The target is a methylated-DNA-protein-cysteine methyltransferase related protein from Desulfobulbales.

Target sequence: MTSFTSQAITLIRAIPAGTVTTYGAISTAAGNHRGARQIARLLAGSSEALRLPWHRVVNKDGIIPPRLSMGHIEQRRLLTAEGVEVSADGRIDLSRFFWLPGDPSRPSAT

Starting nanobody, numbered sequentially: EVQLVESGGGVVQPGGSLRLSCAASGFTISFYPTWWYRQAAGIERELIASIPPNGGTGYVKSVKGRFTISRDNSENTMYLQMNSLRAEDTGLYYCAKLKPGVTIPEVGHILGLFYWGQGTLVTVSS

Structure prediction before any mutation:
């Protein structure tokens, strides 16, 4: 497991219920600002096995994109159950629900 | 008009405590996520803590266990309780709220998407 993947999993697990973040925000905080597609592939391939809160990750505009798997319907259901408002066209107001993943921290002073 | 006003900064000894306040106007603080950032001299602002509407607070590693973010909805005010302060906590502390209608860029600076307060200075000196 790469350092990027390990950090991404840690950040995804940290997303609070009732909030969302974006693929790009996770990838940037995990150390690769161009890694949004890698986050999407991680979530598509490993979320069930790793029990990741994949439903809390949305695109940069706050939209749940339609999927052939119909996973966007389940994503809406899970988010709504957590109190996240999702419009009829799958849009989430990021000014209300966005969670910013933590910056890489400075080394501890201890 | 959205305004954020930080207060409560000061000079403390290492190991001391301070409580910062962020008084909000122009929006209802309990409906939006809000953040504390800090800026040491010569360094870009860094995230330290967040509080979403649902109360799932978040902290960066360097402050977790020492700082507590909270809010008082009746006063429309967010707080940062800072305990066990260290010299490296010295800096200008800001509260932040996202502007309406934002798109979170995959690349670039999220800091330009915030409304900011003026900052309150915390100095930890031995």
């Amino acid at each position: 497991m790469t350092s990027f993947t390990s950090q991404a999993i840690t950040l995804i697990r940290a997303i609070p219920a009732g909030t969302v973040t974006t693929y790009g925000a996770i990838s940037t905080a995990a150390g690769n600002h161009r890694g949004a597609r890698q986050i999407a592939r991680l979530l598509a391939g490993s979320s069930e096995a790793l029990r990741l809160p994949w439903h809390r990750v949305v695109n940069k505009d706050g939209i749940i994109p339609p999927r052939l798997s119909m996973g966007h319907i389940e994503q809406r259901r899970l988010l709504t159950a957590e109190g996240v408002e999702v419009s009829a066209d799958g849009r989430i107001d990021l000014s209300r629900f966005f969670w910013l993943p933590g910056d890489p921290s400075r080394p501890s002073a201890t | 008009e959205v305004q954020l006003v930080e207060s409560g900064g000061g000079v403390v000894q290492p190991g001391g405590s301070l409580r910062l306040s962020c008084a909000a106007s122009g929006f209802t603080i309990s409906f939006y996520p809000t953040w504390w950032y800090r800026q040491a001299a010569g360094i870009e602002r860094e995230l330290i803590a967040s509080i979403p509407p649902n109360g799932g607070t978040g902290y960066v590693k360097s402050v977790k266990g020492r700082f507590t973010i909270s809010r008082d909805n009746s006063e429309n005010t967010m707080y940062l309780q800072m305990n066990s302060l260290r010299a490296e906590d010295t800096g200008l502390y800001y509260c932040a709220k996202l502007k309406p209608g934002v798109t979170i860029p995959e690349v670039g600076h999220i800091l330009g998407l915030f409304y900011w307060g003026q900052g309150t200075l915390v100095t930890v000196s031995s």

None of these binders has been made or assayed; all structures and outcomes are predictions.

## Design 1

Problem: The nanobody receives Tyr32→Phe in CDR1 and Leu98→Arg in CDR3. Tyr32 touches target Ser95 and Arg96; Leu98 touches target Ser95 and Phe98. Does this design at least match the starting template?

Solution: No, it is predicted to fall short, with no reliable pose. Losing a hydroxyl or placing charge against an aromatic ring could be responsible.

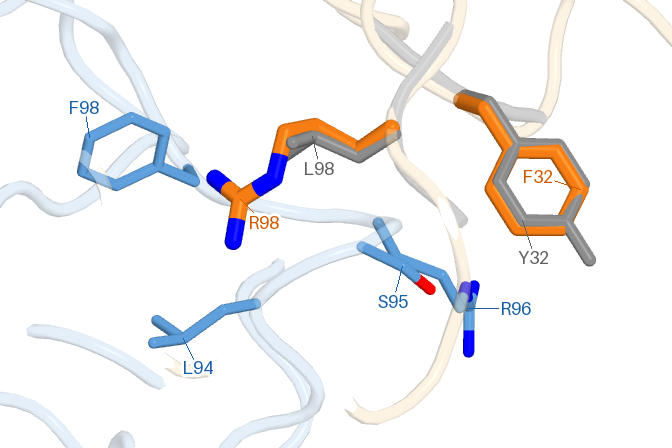
Tyr32→Phe and Leu98→Arg overlaid on the template's pose, with old side chains gray, new ones orange, and target Leu94, Ser95, Arg96 and Phe98 blue. These views use one predicted model apiece and draw its polar contacts as dashes; only those that persist from model to model count as bonds in the text.

## Design 2

Problem: Trp35 in CDR1 rests against target Phe98 and Leu100. Does Trp35→Met bind better or worse than the template?

Solution: Worse; predicted binding drops, and the pose is uncertain. Flexible methionine probably cannot replace the broad indole on this hydrophobic patch.

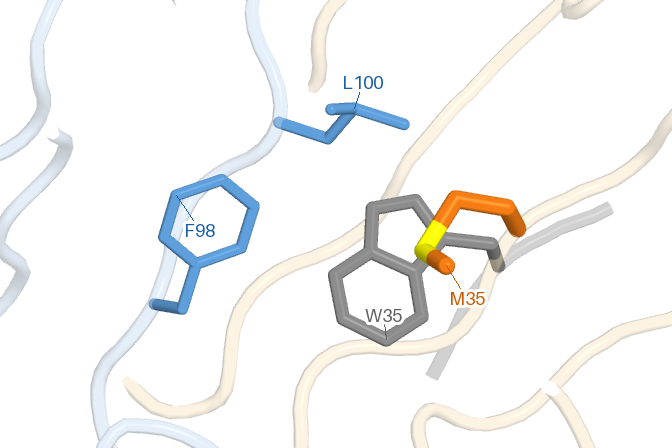
Trp35→Met beside target Phe98 and Leu100.

## Design 3

Problem: What happens when Leu98→Ser alone replaces the binder's contact with target Ser95 and Phe98?

Solution: Binding is expected to deteriorate, and no dependable pose emerges. Small, polar serine likely leaves the target's ring poorly covered.

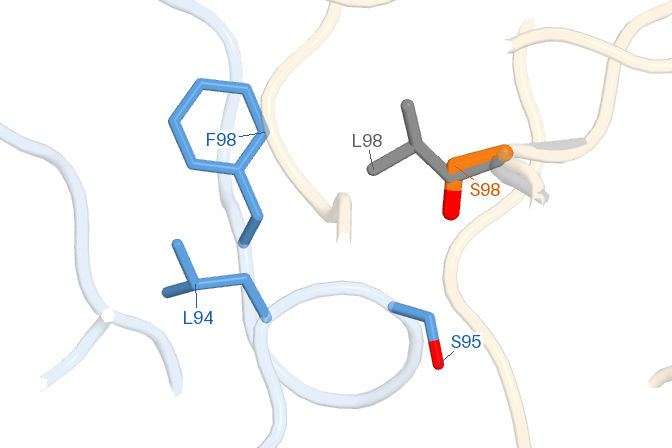
Leu98→Ser overlaid on the template's pose, near target Leu94, Ser95 and Phe98.

## Design 4

Problem: Pro33 in CDR1 leans on target Arg96. Would Pro33→Ala be a gain or a loss?

Solution: A large predicted gain, making this the template. The pose shifts, and Ala33 forms a backbone-to-backbone hydrogen bond with target Arg96. Binder Phe31 adds a backbone hydrogen bond to that arginine, and binder Pro53 meets target Arg96 and Phe97, while binder Glu106 leaves target Gly24. Alanine has the amide hydrogen that proline lacks, which plausibly permits the backbone pairing.

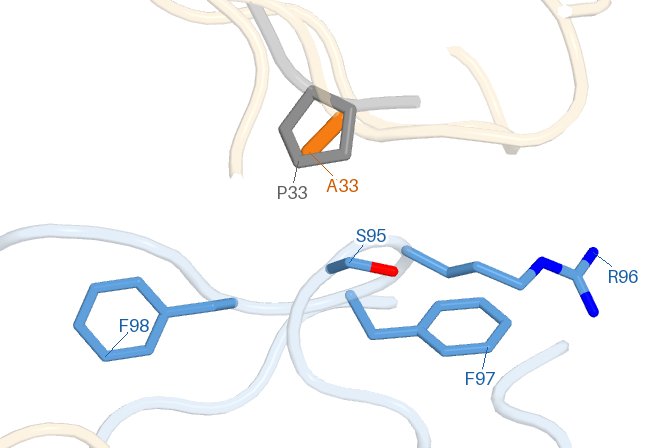
Pro33→Ala with target Ser95, Arg96, Phe97 and Phe98.

## Design 5

Problem: Val102 in CDR3 grazes target Leu94. Is Val102→Thr at least as good as the template?

Solution: No, it is predicted to fall far short, without a trustworthy pose. Threonine has nearly valine's shape, so added polarity may be the trouble, though so light a contact explains little.

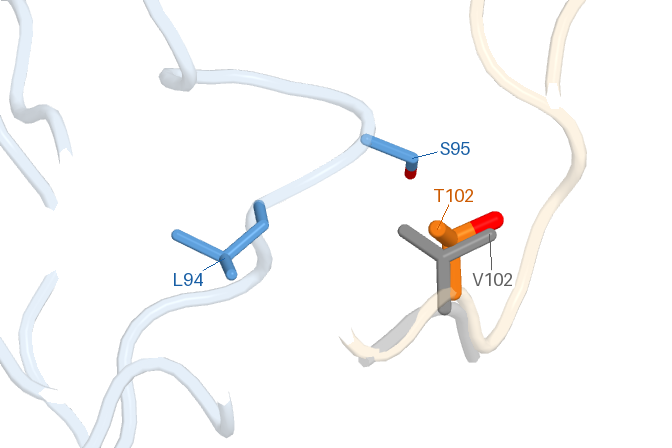
Val102→Thr near target Leu94 and Ser95.

## Design 6

Problem: Phe31 in CDR1 makes a backbone hydrogen bond to target Arg96. Does Phe31→Thr bind better or worse?

Solution: Much worse in the prediction, with no settled pose. Threonine branches close to the main chain and may disfavor the conformation this bond needs.

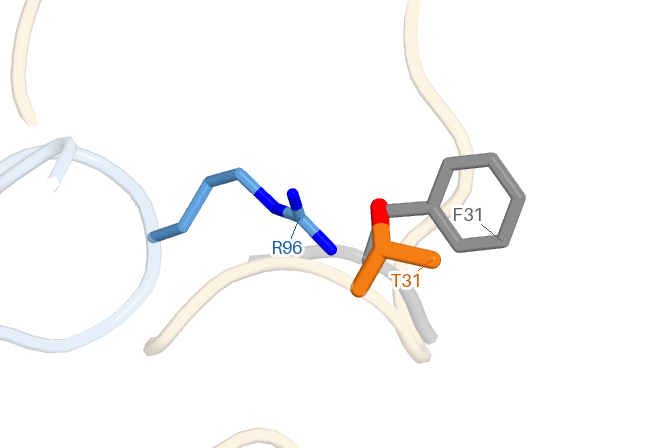
Phe31→Thr beside target Arg96.

## Design 7

Problem: Ile104 in CDR3 nestles against target Thr22, Leu94 and Phe98 and pairs backbones with target Lys60. What happens with Ile104→Val?

Solution: Modelled binding deteriorates sharply, and the binder cannot be placed confidently. Removing one carbon probably underfills a closely fitted site.

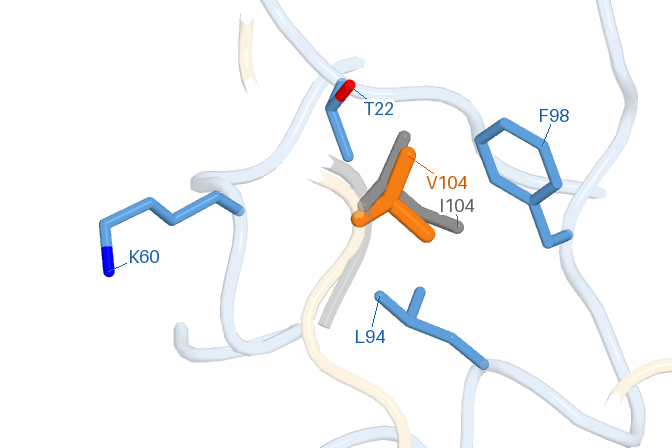
Ile104→Val among target Thr22, Lys60, Leu94 and Phe98.

## Design 8

Problem: Binder Tyr32 lies against target Ser95 and Arg96. Is Tyr32→His a gain or a loss?

Solution: A large predicted loss. Histidine keeps only the Arg96 contact, suggesting that its smaller ring cannot span both target residues.

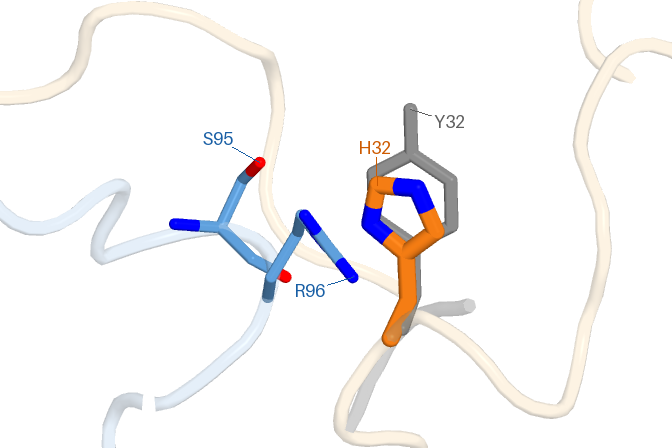
Tyr32→His beside target Ser95 and Arg96.

## Design 9

Problem: Val107 in CDR3 contacts target His33. Does Val107→Glu clear the bar set by the template?

Solution: Yes, it is predicted to surpass it by far and becomes the template. Glutamate keeps the same partner, so contacts alone do not explain the gain. Its negative charge may suit target His33 and neighboring Arg34.

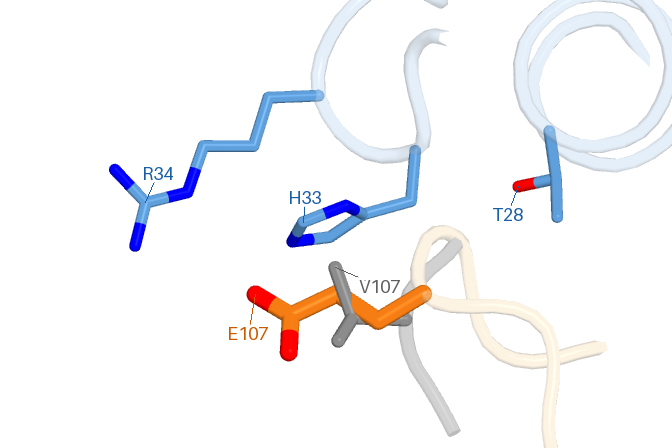
Val107→Glu near target Thr28, His33 and Arg34.

## Design 10

Problem: Thr57 in CDR2 brushes target Ser108 and Ala109. Does Thr57→Tyr bind better or worse?

Solution: Neither; predicted binding is about the same, and the template keeps threonine. Tyrosine finds no lasting contact, suggesting a peripheral position.

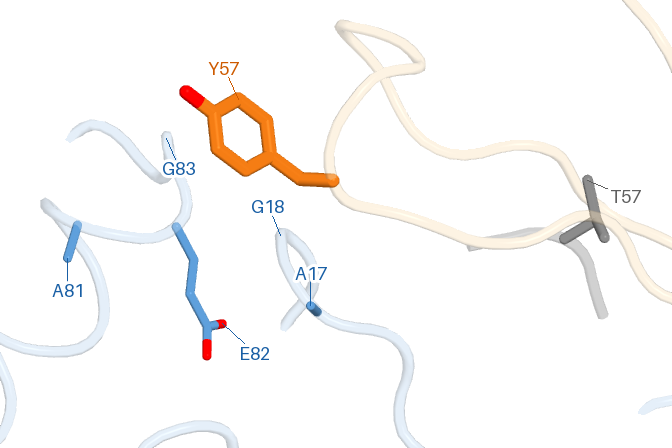
Thr57→Tyr, with the template overlaid on the new pose, near target Ala17, Gly18 and Glu82.

## Design 11

Problem: His109 in CDR3 has no consistent target contact. What happens with His109→Leu?

Solution: Binding is expected to deteriorate greatly. Leucine also lacks a steady partner, so the contacts offer no explanation; histidine may help shape the loop.

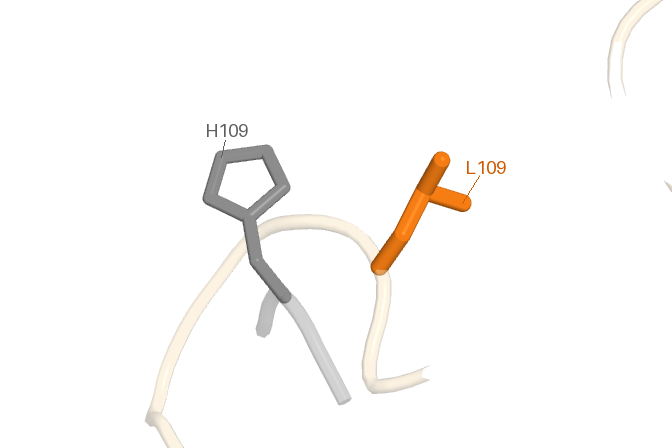
His109→Leu, with no target residue close enough to draw.

## Design 12

Problem: Pro105 in CDR3 makes no stable contact with the target. Would Pro105→Gly be a gain or a loss?

Solution: A predicted loss. In a shifted pose, glycine skims target Thr22, Gly24, Ala25 and Lys60. Binder Ile104 trades packing against target Thr22 for a backbone hydrogen bond. Binder Glu106 reaches target His33 and Arg34, while binder Glu107 loses that histidine. Proline's rigidity probably keeps these neighbors in position.

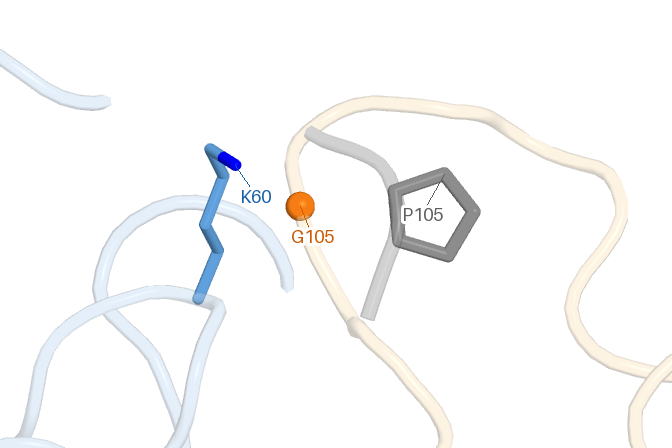
Pro105→Gly near target Lys60.

## Design 13

Problem: Glu106 in CDR3 makes a backbone hydrogen bond to target Thr28. Does Glu106→Ser at least equal the template?

Solution: No, its computed binding falls short. The bond survives, and binder Asn54 gains one to the backbone of target Glu82. These contacts leave the drop unexplained, though losing negative charge near target Lys60 may matter.

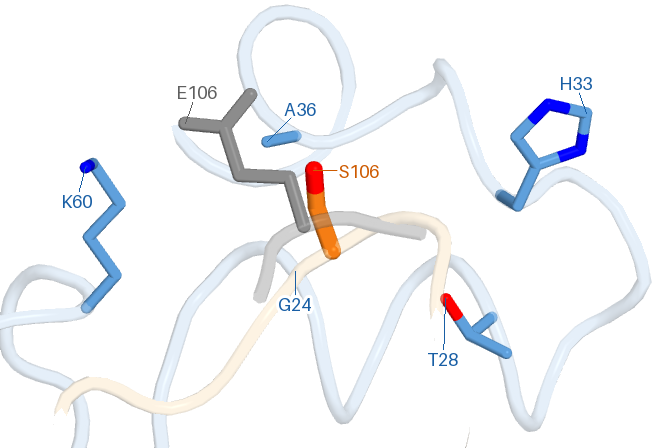
Glu106→Ser among target Gly24, Thr28, His33 and Lys60.

## Design 14

Problem: Tyr32→Asp replaces the binder's ring over target Ser95 and Arg96. Is binding better or worse?

Solution: Worse; predicted binding drops steeply. Aspartate hardly reaches either residue, so an opposite charge near arginine apparently cannot replace aromatic packing.

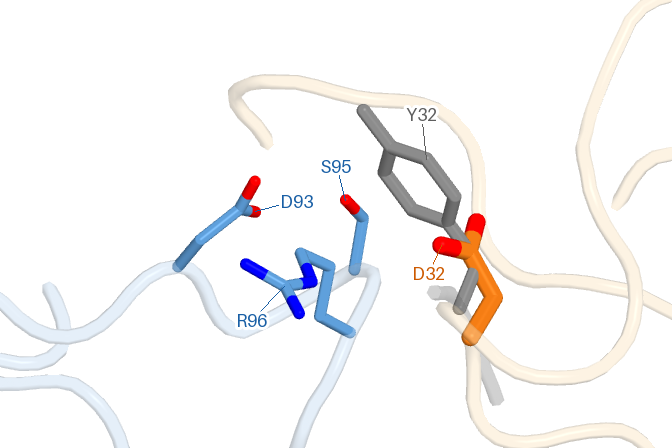
Tyr32→Asp near target Asp93, Ser95 and Arg96.

## Design 15

Problem: Binder Ile104 touches target Thr22 and Phe98 and pairs backbones with target Lys60. What happens with Ile104→Trp?

Solution: Predicted binding deteriorates severely, leaving no convincing pose. Tryptophan is probably too bulky; together with valine's result, this suggests a narrow size preference.

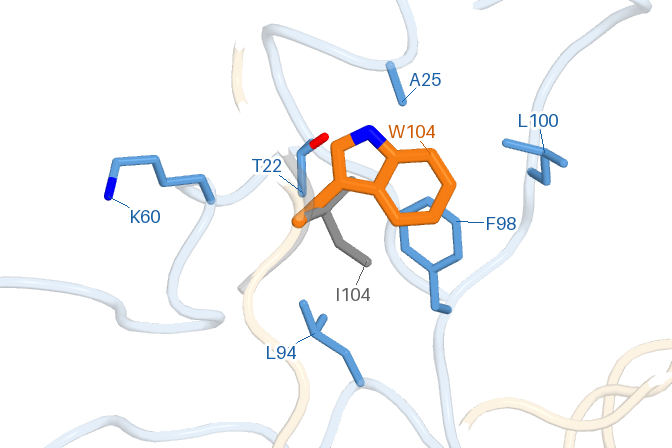
Ile104→Trp among target Thr22, Lys60, Leu94 and Phe98.

## Design 16

Problem: Binder Trp35 now covers target Phe98, Trp99 and Leu100. Is Trp35→Tyr a gain or a loss?

Solution: A large computed loss. The pose moves, and tyrosine hydrogen-bonds to the backbone of target Phe98 in place of that packing. One polar bond seems a poor exchange for broad hydrophobic coverage.

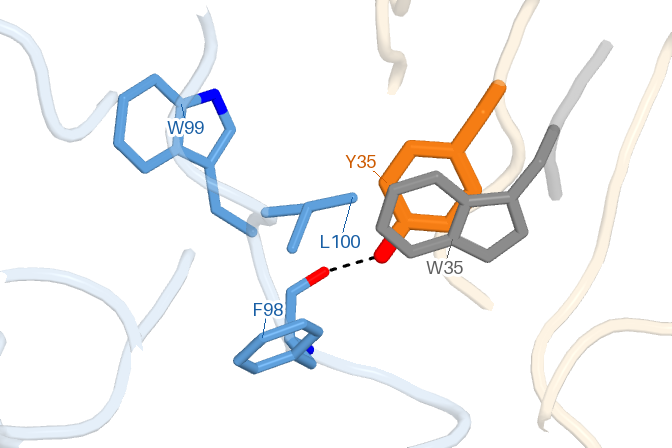
Trp35→Tyr beside target Phe98, Trp99 and Leu100.

## Design 17

Problem: Binder Glu106 has a backbone hydrogen bond to target Thr28, while binder His109 lacks a steady partner. Do Glu106→Ser and His109→Leu together match the template?

Solution: No, they are predicted to fall far short. Serine keeps the bond and leucine meets target Phe98 and Leu100, but binder Glu107 and Ile110 lose target His33 and Leu100, respectively. Each substitution is also unfavorable alone, and the new packing may displace more useful contacts.

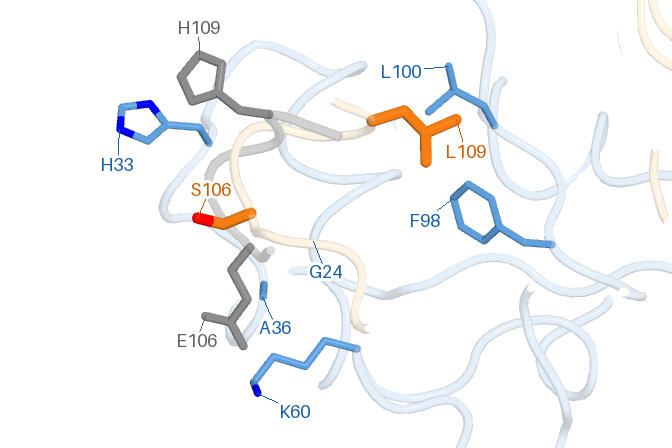
Glu106→Ser and His109→Leu with target Gly24, His33, Lys60, Phe98 and Leu100.

## Design 18

Problem: Tyr32→Ala trims the binder's side chain against target Ser95 and Arg96. Does it bind better or worse?

Solution: Far worse, by prediction. Alanine retains only target Arg96, which binder Phe31 now also rests against. That addition apparently cannot compensate for the missing ring.

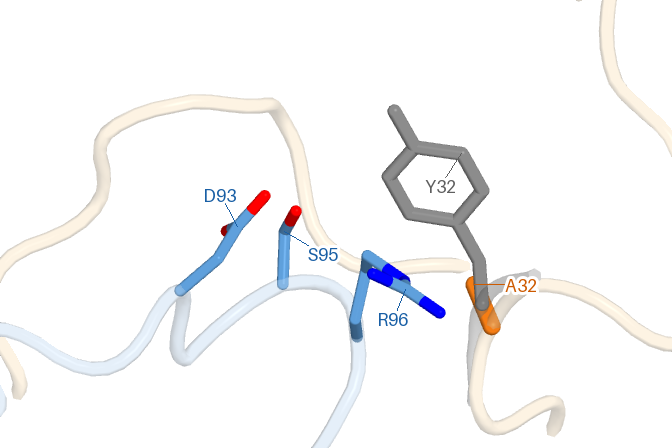
Tyr32→Ala near target Asp93, Ser95 and Arg96.

## Design 19

Problem: Binder Phe31 makes a backbone hydrogen bond to target Arg96, and Gly58 in CDR2 has no regular contact. What happens with Phe31→Ser plus Gly58→Asn?

Solution: Binding is expected to improve, and both enter the template. Serine preserves the bond, Asn58 lightly touches target Pro16 and Trp99, and binder Asn54 gains a hydrogen bond to the backbone of target Ala17. Unbranched serine may fit where threonine does not, but neither substitution can be credited separately.

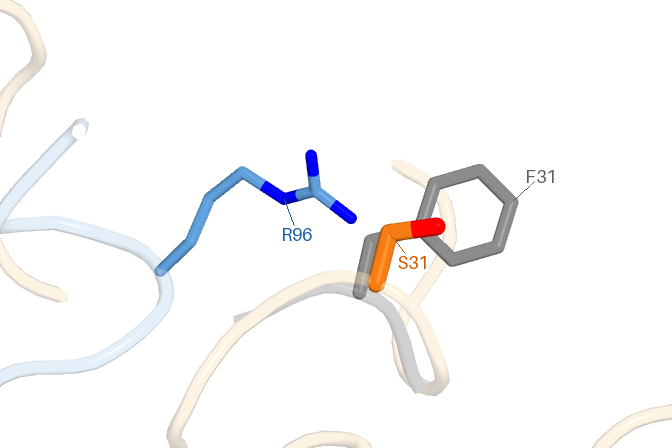
Phe31→Ser beside target Arg96.

## What the predictions favor

Design 19 is the best overall, with far better predicted binding than the start and a confidently modelled interface. It carries Phe31→Ser, Pro33→Ala, Gly58→Asn and Val107→Glu.

Final sequence: EVQLVESGGGVVQPGGSLRLSCAASGFTISSYATWWYRQAAGIERELIASIPPNGGTNYVKSVKGRFTISRDNSENTMYLQMNSLRAEDTGLYYCAKLKPGVTIPEEGHILGLFYWGQGTLVTVSS

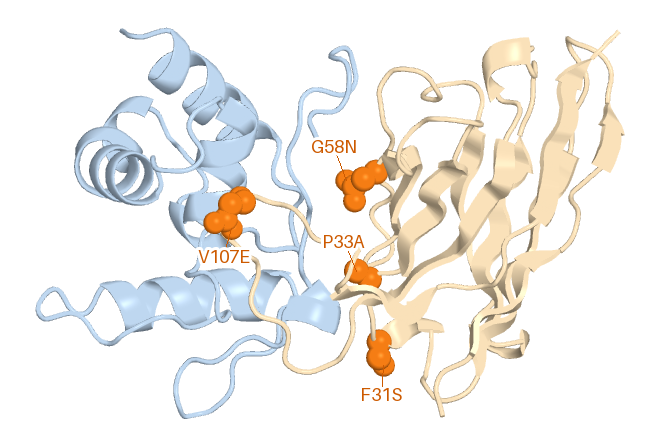
The final complex, with the target pale blue, the binder pale orange and side chains that differ from the start as orange spheres.

The predictions favor close packing along target Leu94 to Leu100. On the binder, that means tyrosine's large ring at 32, tryptophan's broad face at 35, nonpolar Leu98 and Val102, and precisely sized Ile104. Alanine at 33 allows backbone pairing with target Arg96, supported by position 31, where serine is favored in company with Asn58.

Toward target Thr28, His33 and Lys60, the predictions favor a CDR3 with rigid Pro105 and acidic Glu106 and Glu107, and they favor keeping its His109 despite the lack of steady contact. They argue against proline at 33, threonine at 31 or 102, smaller side chains at 32 or 35, resizing 104, and loosening the loop with glycine at 105.